Biochemist: The target is a bacterial 2Fe-2S ferredoxin-type domain-containing protein: MSRLTIVSVDGAAVDLDVADGMSVMKAAVNNRVRGIVGECGGGMQCSTCHVYVDEANTIALPPISEDEEEMLEATAAPRTAHSRLSCQLRCSAATDGLLVHAPATQF

The starting design is a 93-residue minibinder: LRLVVKKIDQMLDMVRKVPPSDDVREFIRIMELLRNNASKLEVEGLYIKIRGTGIEFSFNDLMSLIVRIGAPQSRRFNVELQKLFHQMIRNLQ

Folding the sequences together gives this model.
């Protein structure tokens, strides 16, 4: 289990305890967190699981793959240096305390 | 209004080159309907509505259709089609 915090665009924080190996997207969807959709189910065929990793983040995350780089071009909200597809972020002991922000919109 | 039609036309230009399928035909039908009613389009929540008709399409259903058409093609095609869709929505304000 690891702690994940998702902040919605209105500033409301949702704190989740997430099983190891579960993606940030799946945890959000399973807990009905507003603002994360994952229309393709996590197969990286859509951009609707877009999140911003918190600017103060110190947790080492996997590098953005070429496929994720390309799909991040299609996000509805602006892409920043902190943008990730949340289906590509897996929770584990190494990500304990991860903080992400839902974008203003996924469409 | 001109930007919405431009994005619809760009999406149609791409999808008309895809091998025929039920999904392709449905997408073309929907986009042509939206194009023909461009001055009456409204966004409410996660829906595109045609004012005065009761006709609406959810963003979720449209994205699902776009993914089904685009994902089998190439990643670049799929990405571009989704970009155009989001740009169309943005221009509907």
């Amino acid at each position: 289990m690891s702690r994940l915090t998702i902040v919605s665009v209105d500033g409301a924080a949702v704190d989740l305890d997430v099983a190891d190996g579960m993606s940030v997207m799946k945890a959000a969807v399973n807990n009905r967190v507003r603002g994360i959709v994952g229309e393709c189910g996590g197969g990286m065929q859509c951009s609707t699981c877009h999140v911003y990793v918190d600017e103060a983040n110190t947790i080492a995350l996997p590098p953005i793959s070429e496929d994720e780089e390309e799909m991040l071009e299609a996000t509805a909200a602006p892409r920043t240096a902190h943008s990730r597809l949340s289906c590509q972020l897996r929770c584990s002991a190494a990500t304990d305390g991860l903080l992400v922000h839902a974008p203003a919109t996924q469409f | 209004l001109r930007l919405v039609v431009k994005k619809i036309d760009q999406m149609l230009d791409m999808v008309r080159k895809v091998p025929p399928s039920d999904d392709v035909r449905e997408f073309i039908r929907i986009m042509e309907l939206l194009r023909n009613n461009a001055s009456k389009l409204e966004v409410e929540g996660l829906y595109i509505k045609i004012r005065g008709t009761g006709i609406e399409f959810s963003f979720n259903d449209l994205m699902s259709l776009i993914v089904r058409i685009g994902a089998p093609q190439s990643r670049r095609f799929n990405v571009e089609l989704q970009k155009l869709f989001h740009q169309m929505i943005r221009n509907l304000q």

Where do they meet?

Structural biologist: The binder's third and fourth helices cover target loops bearing Glu39, Met44 to Thr48 and Phe107, plus an acidic helix carrying Asp67, Glu70 and Glu73. All the structures and outcomes here are computed predictions, untested by experiment.

Biochemist: With the starting design as the baseline, what does F59H do?

Structural biologist: It is predicted to impair binding. In the binder's third helix, His59 rests against target Phe107 as Phe59 does, but a smaller, polar ring probably suits that aromatic partner less well. Binder Met63 also loses target Thr48, and binder Gln82 its hydrogen bond to the target's Ser47 backbone.

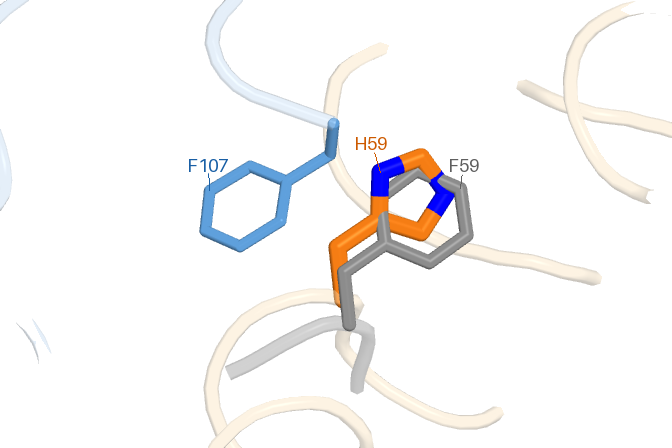
F59H, with the old side chain in gray, the new one in orange and target Phe107 in blue. Dashes in these pictures mark polar contacts in a single prediction; a bond that most other predictions lack is treated as absent in the text.

Biochemist: What about A71R/V79Q/R90Q?

Structural biologist: This mutant is a far poorer predicted binder. In the baseline, Ala71 touches target Gln45, Val79 sits against target Glu70 and Met71, and Arg90 hydrogen-bonds to the target's Ala76 backbone. The mutant cannot be placed reliably, so its contacts are unknown and no single substitution can be blamed.

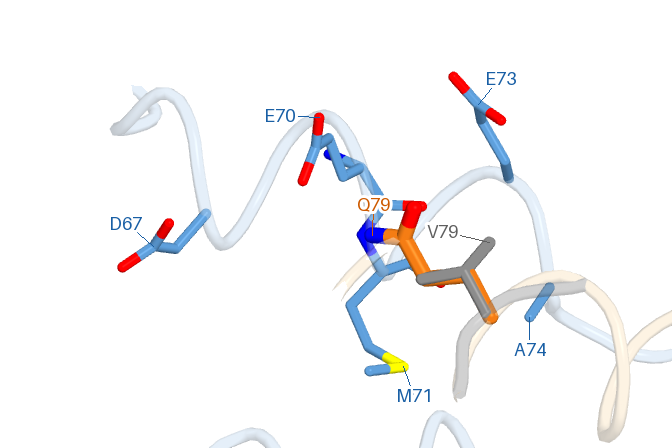
V79Q overlaid on the baseline pose, near target Glu70, Met71 and Ala74.

Biochemist: And A71K?

Structural biologist: Predicted binding is about unchanged, so the baseline stays. Lysine at this third-helix position only grazes target Gln45, where alanine packs, and binder Glu80 comes near the similarly charged target Glu73.

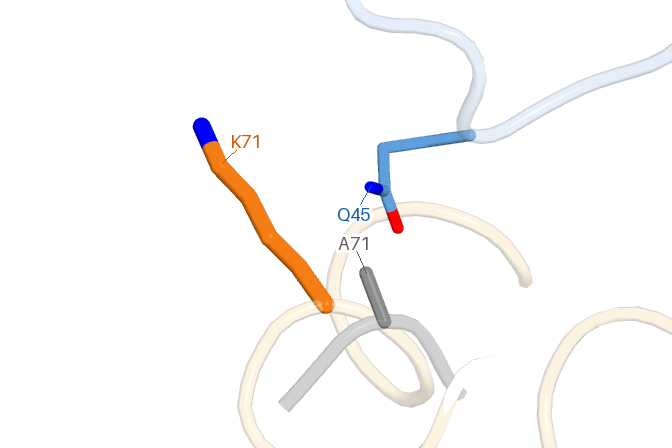
A71K beside target Gln45.

Biochemist: How does N60S fare?

Structural biologist: The modelled interface improves, and this mutant becomes the baseline. Ser60, in the third helix, keeps asparagine's hydrogen bond to target Glu39 but gives up contact with target Phe107. Binder Gln82 also loses its bond to the Ser47 backbone. The shorter side chain may fit more comfortably beside Glu39, though no new contact explains the gain.

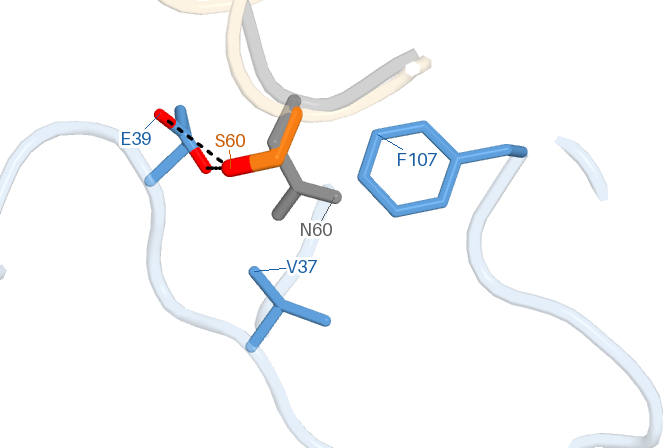
N60S with target Val37, Glu39 and Phe107.

Biochemist: What happens with F59L/Q82L/H86Y?

Structural biologist: The modelled interface deteriorates. Leu59 still meets target Phe107. In the fourth helix, Gln82 hydrogen-bonds to the target's Gln45 backbone and lies against Cys46, whereas leucine cannot form that bond and makes only glancing contacts. Tyr86 trades histidine's bond to the target's Ala74 backbone for one to the Gln106 backbone, and packs more broadly. Losing glutamine may outweigh that packing, but the effects aren't separated.

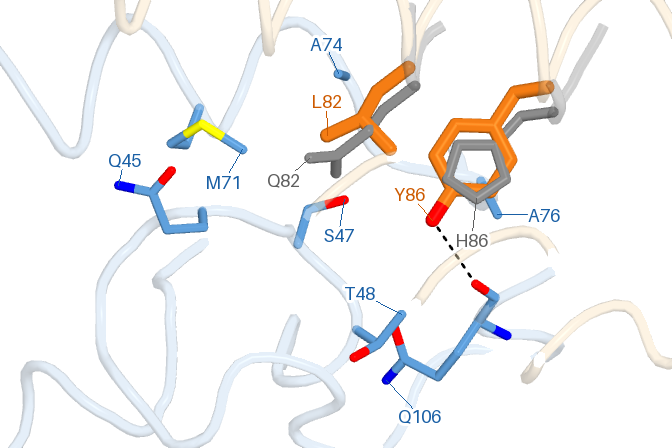
H86Y and Q82L among target residues including Gln45, Ala74, Ala76 and Gln106.

Biochemist: And F59A alone?

Structural biologist: It gives a poorer predicted binder. Ala59 still touches target Phe107, but a methyl group presumably buries much less of it than a phenyl ring does.

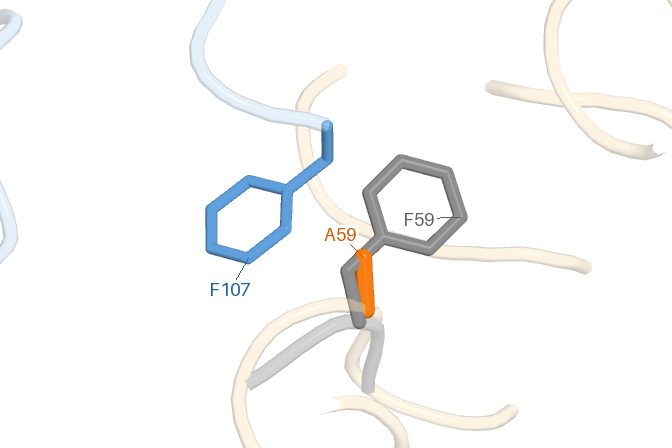
F59A beside target Phe107.

Biochemist: What does F59Y/V79A/Q82L do?

Structural biologist: It is predicted to impair binding severely. Tyr59 keeps the Phe107 contact, but Ala79 no longer reaches target Met71, and Leu82 again forfeits the backbone hydrogen bond. Binder Asn78 also loses its bond to the side chain of target Gln45. Together, these losses plausibly loosen the fourth helix's hold.

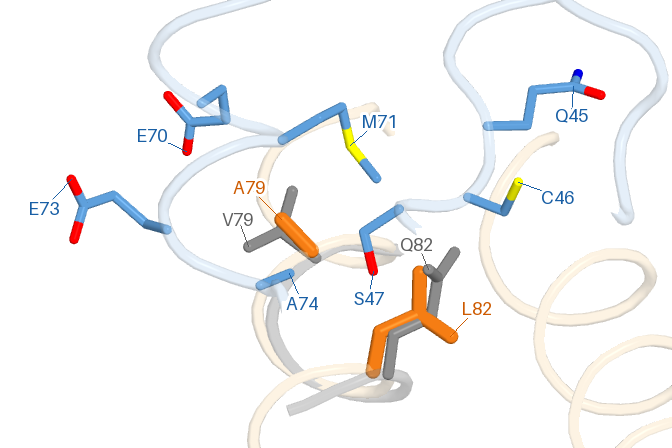
Q82L and V79A near target Gln45, Cys46, Glu70 and Met71.

Biochemist: How about R75Y/Q82E?

Structural biologist: That is a much poorer predicted binder, with no dependable bound arrangement. The baseline's Arg75, in the fourth helix, forms a salt bridge with target Asp67 and a hydrogen bond to the Met44 backbone. Removing its positive charge while adding a negative one at position 82 probably suits this acidic surface badly.

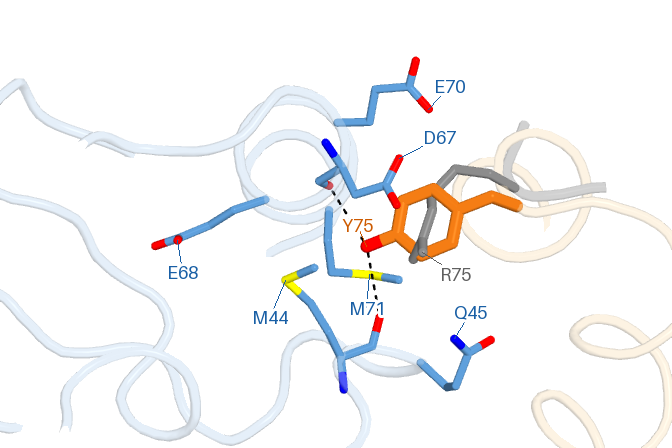
R75Y with target Met44, Asp67, Glu68 and Glu70.

Biochemist: And I89Y?

Structural biologist: The modelled interface deteriorates sharply. Tyrosine contacts target Phe107 from the fourth helix, as isoleucine does, but binder Met63 loses its contact with that ring. The bulkier residue may disturb the hydrophobic cluster around it.

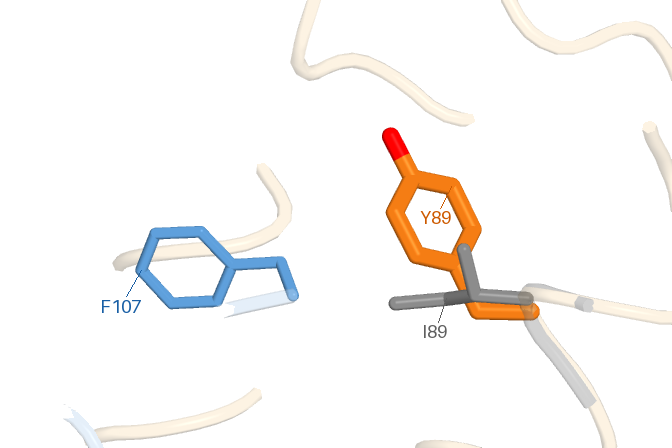
I89Y beside target Phe107.

Biochemist: What comes of R76L?

Structural biologist: It is predicted to impair binding. Arg76, also in the fourth helix, forms salt bridges with target Glu70 and Glu73, while leucine merely brushes Glu70. Lost charge pairing is the likely cost, even though binder Gln82 regains its bond to the Ser47 backbone.

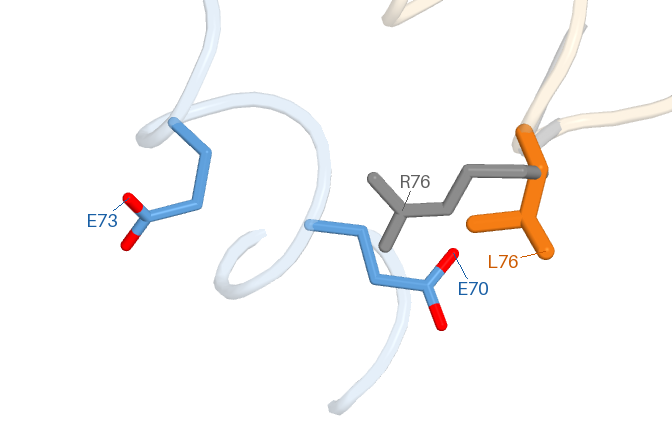
R76L with target Glu70 and Glu73.

Biochemist: What about S60A/V79A/K83R?

Structural biologist: This mutant is a far poorer predicted binder. Ala60 loses the hydrogen bond to target Glu39, Ala79 loses target Met71, and Arg83 touches target Ala74 but, unlike lysine, not Glu73. The binder's Arg75 and Asn78 also shed hydrogen bonds. New ones from its Gln82 and His86 to target Ser47 apparently fail to compensate.

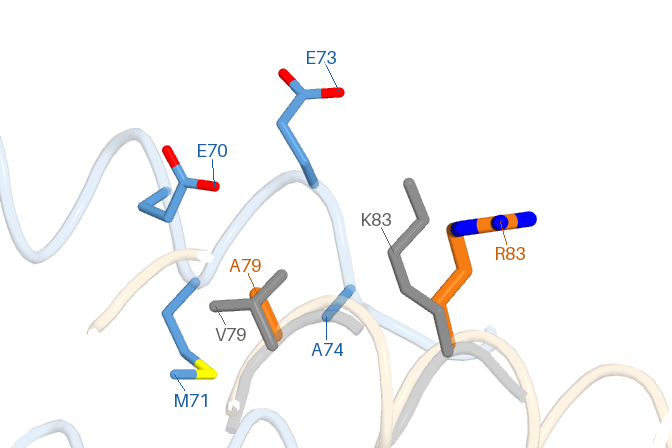
V79A and K83R with target Glu70, Met71, Glu73 and Ala74.

Biochemist: And F59M/Q82K?

Structural biologist: The pair is predicted to impair binding greatly. It replaces both the ring against target Phe107 and the glutamine bonded to the Gln45 backbone. The mutant's placement is too uncertain to read contacts from, but added positive charge evidently doesn't guarantee a gain here.

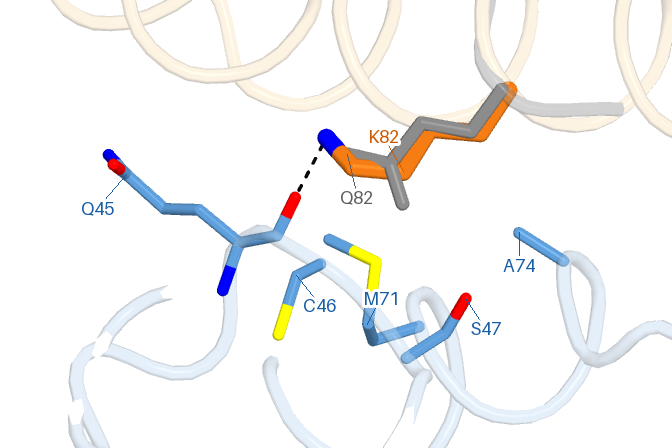
Q82K near target Gln45, Cys46 and Ser47.

Biochemist: What does L46M do?

Structural biologist: The modelled interface holds steady, and the substitution isn't kept. Either side chain in this binder loop only skims target Phe107, so there seems little to gain or lose.

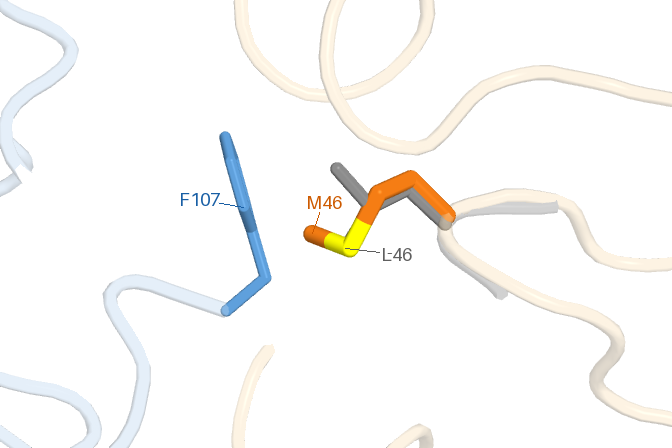
L46M with target Phe107.

Biochemist: How does V67W/R75I/I89L fare?

Structural biologist: It is a comparable predicted binder, leaving the baseline in place. In the third helix, Trp67 extends valine's contact with target Gln45 to Cys40 and Cys46. Ile75 keeps target Glu70 but loses arginine's salt bridge and hydrogen bond, while Leu89 still meets Phe107. Elsewhere in the binder, Ser64 and Gln82 gain hydrogen bonds and Asn78 loses its bond to the Gln45 side chain. Gains and losses may cancel.

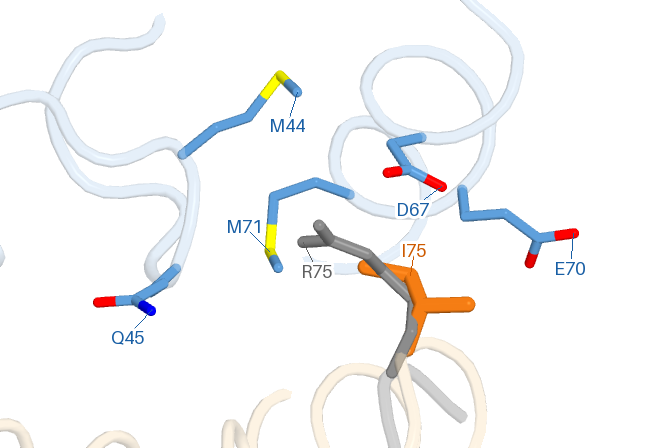
R75I near target Met44, Asp67 and Glu70.

Biochemist: What about R29E/V67I/A71K?

Structural biologist: It is predicted to improve binding, and all three substitutions enter the baseline. Ile67 exchanges valine's Gln45 contact for packing against target Glu39, Cys40 and Cys46, and binder Ser64 gains a hydrogen bond to Glu39. Position 29, in the second helix, has no persistent target contact before or after. Lys71 only grazes Gln45 and is neutral alone in the starting design. That makes Ile67 a plausible contributor, though no mutant isolates it.

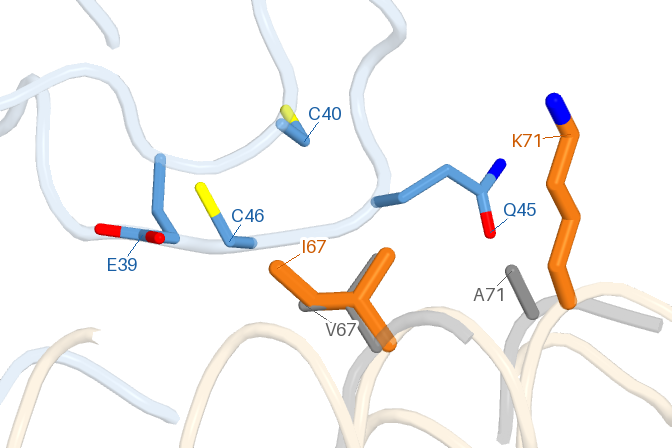
V67I and A71K with target Glu39, Cys40, Gln45 and Cys46.

Biochemist: And L1Q/P72K?

Structural biologist: The mutant is a better predicted binder and becomes the baseline. Neither the binder's N-terminal residue nor position 72 in its third helix contacts the target consistently, before or after, so contacts don't explain this result.

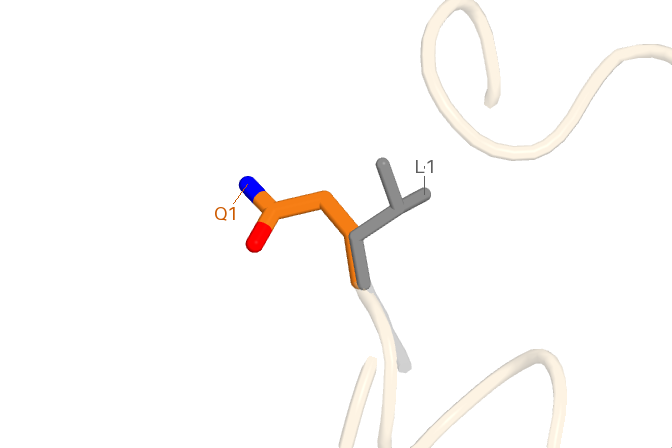
L1Q, with no target residue close enough to draw.

Biochemist: Which design is best overall?

Structural biologist: The one carrying L1Q/R29E/N60S/V67I/A71K/P72K, a far better predicted binder than the start, with a confidently modelled interface: QRLVVKKIDQMLDMVRKVPPSDDVREFIEIMELLRNNASKLEVEGLYIKIRGTGIEFSFSDLMSLIIRIGKKQSRRFNVELQKLFHQMIRNLQ

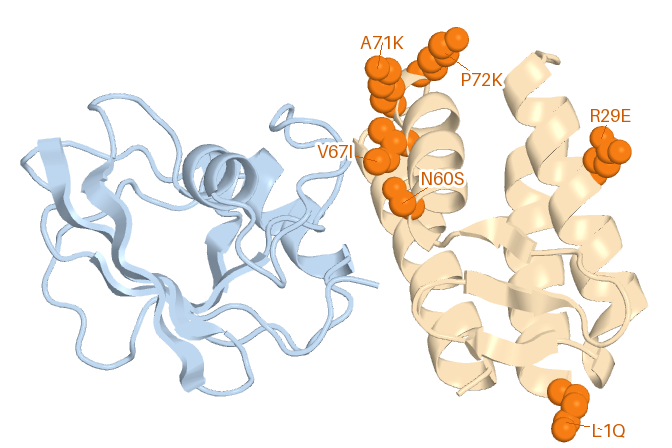
The final complex, with the target pale blue, the binder pale orange and side chains that differ from the start as orange spheres.

Biochemist: So what does this target want from a binder?

Structural biologist: Around target Phe107, the predictions favor a hydrophobic cluster of binder Phe59, Met63 and Ile89. Beside target Glu39, they favor small hydrogen-bonding residues, Ser60 and Ser64, with Ile67 packing against the nearby cysteines.

Along the binder's fourth helix, they favor keeping the amides of Asn78 and Gln82 for the target's Gln45 backbone, Val79 for Met71, and His86 for the Ala74 backbone. Positively charged Arg75, Arg76 and Lys83 complement the target's acidic helix. Of these, only Arg76 is substituted alone, so the others' roles are less certain, and Arg75 is replaceable in one combination.

The predictions argue against histidine or alanine at binder position 59, tyrosine at 89 and removing the charge at 76. Every combination replacing Val79 or Gln82 is also a poorer predicted binder.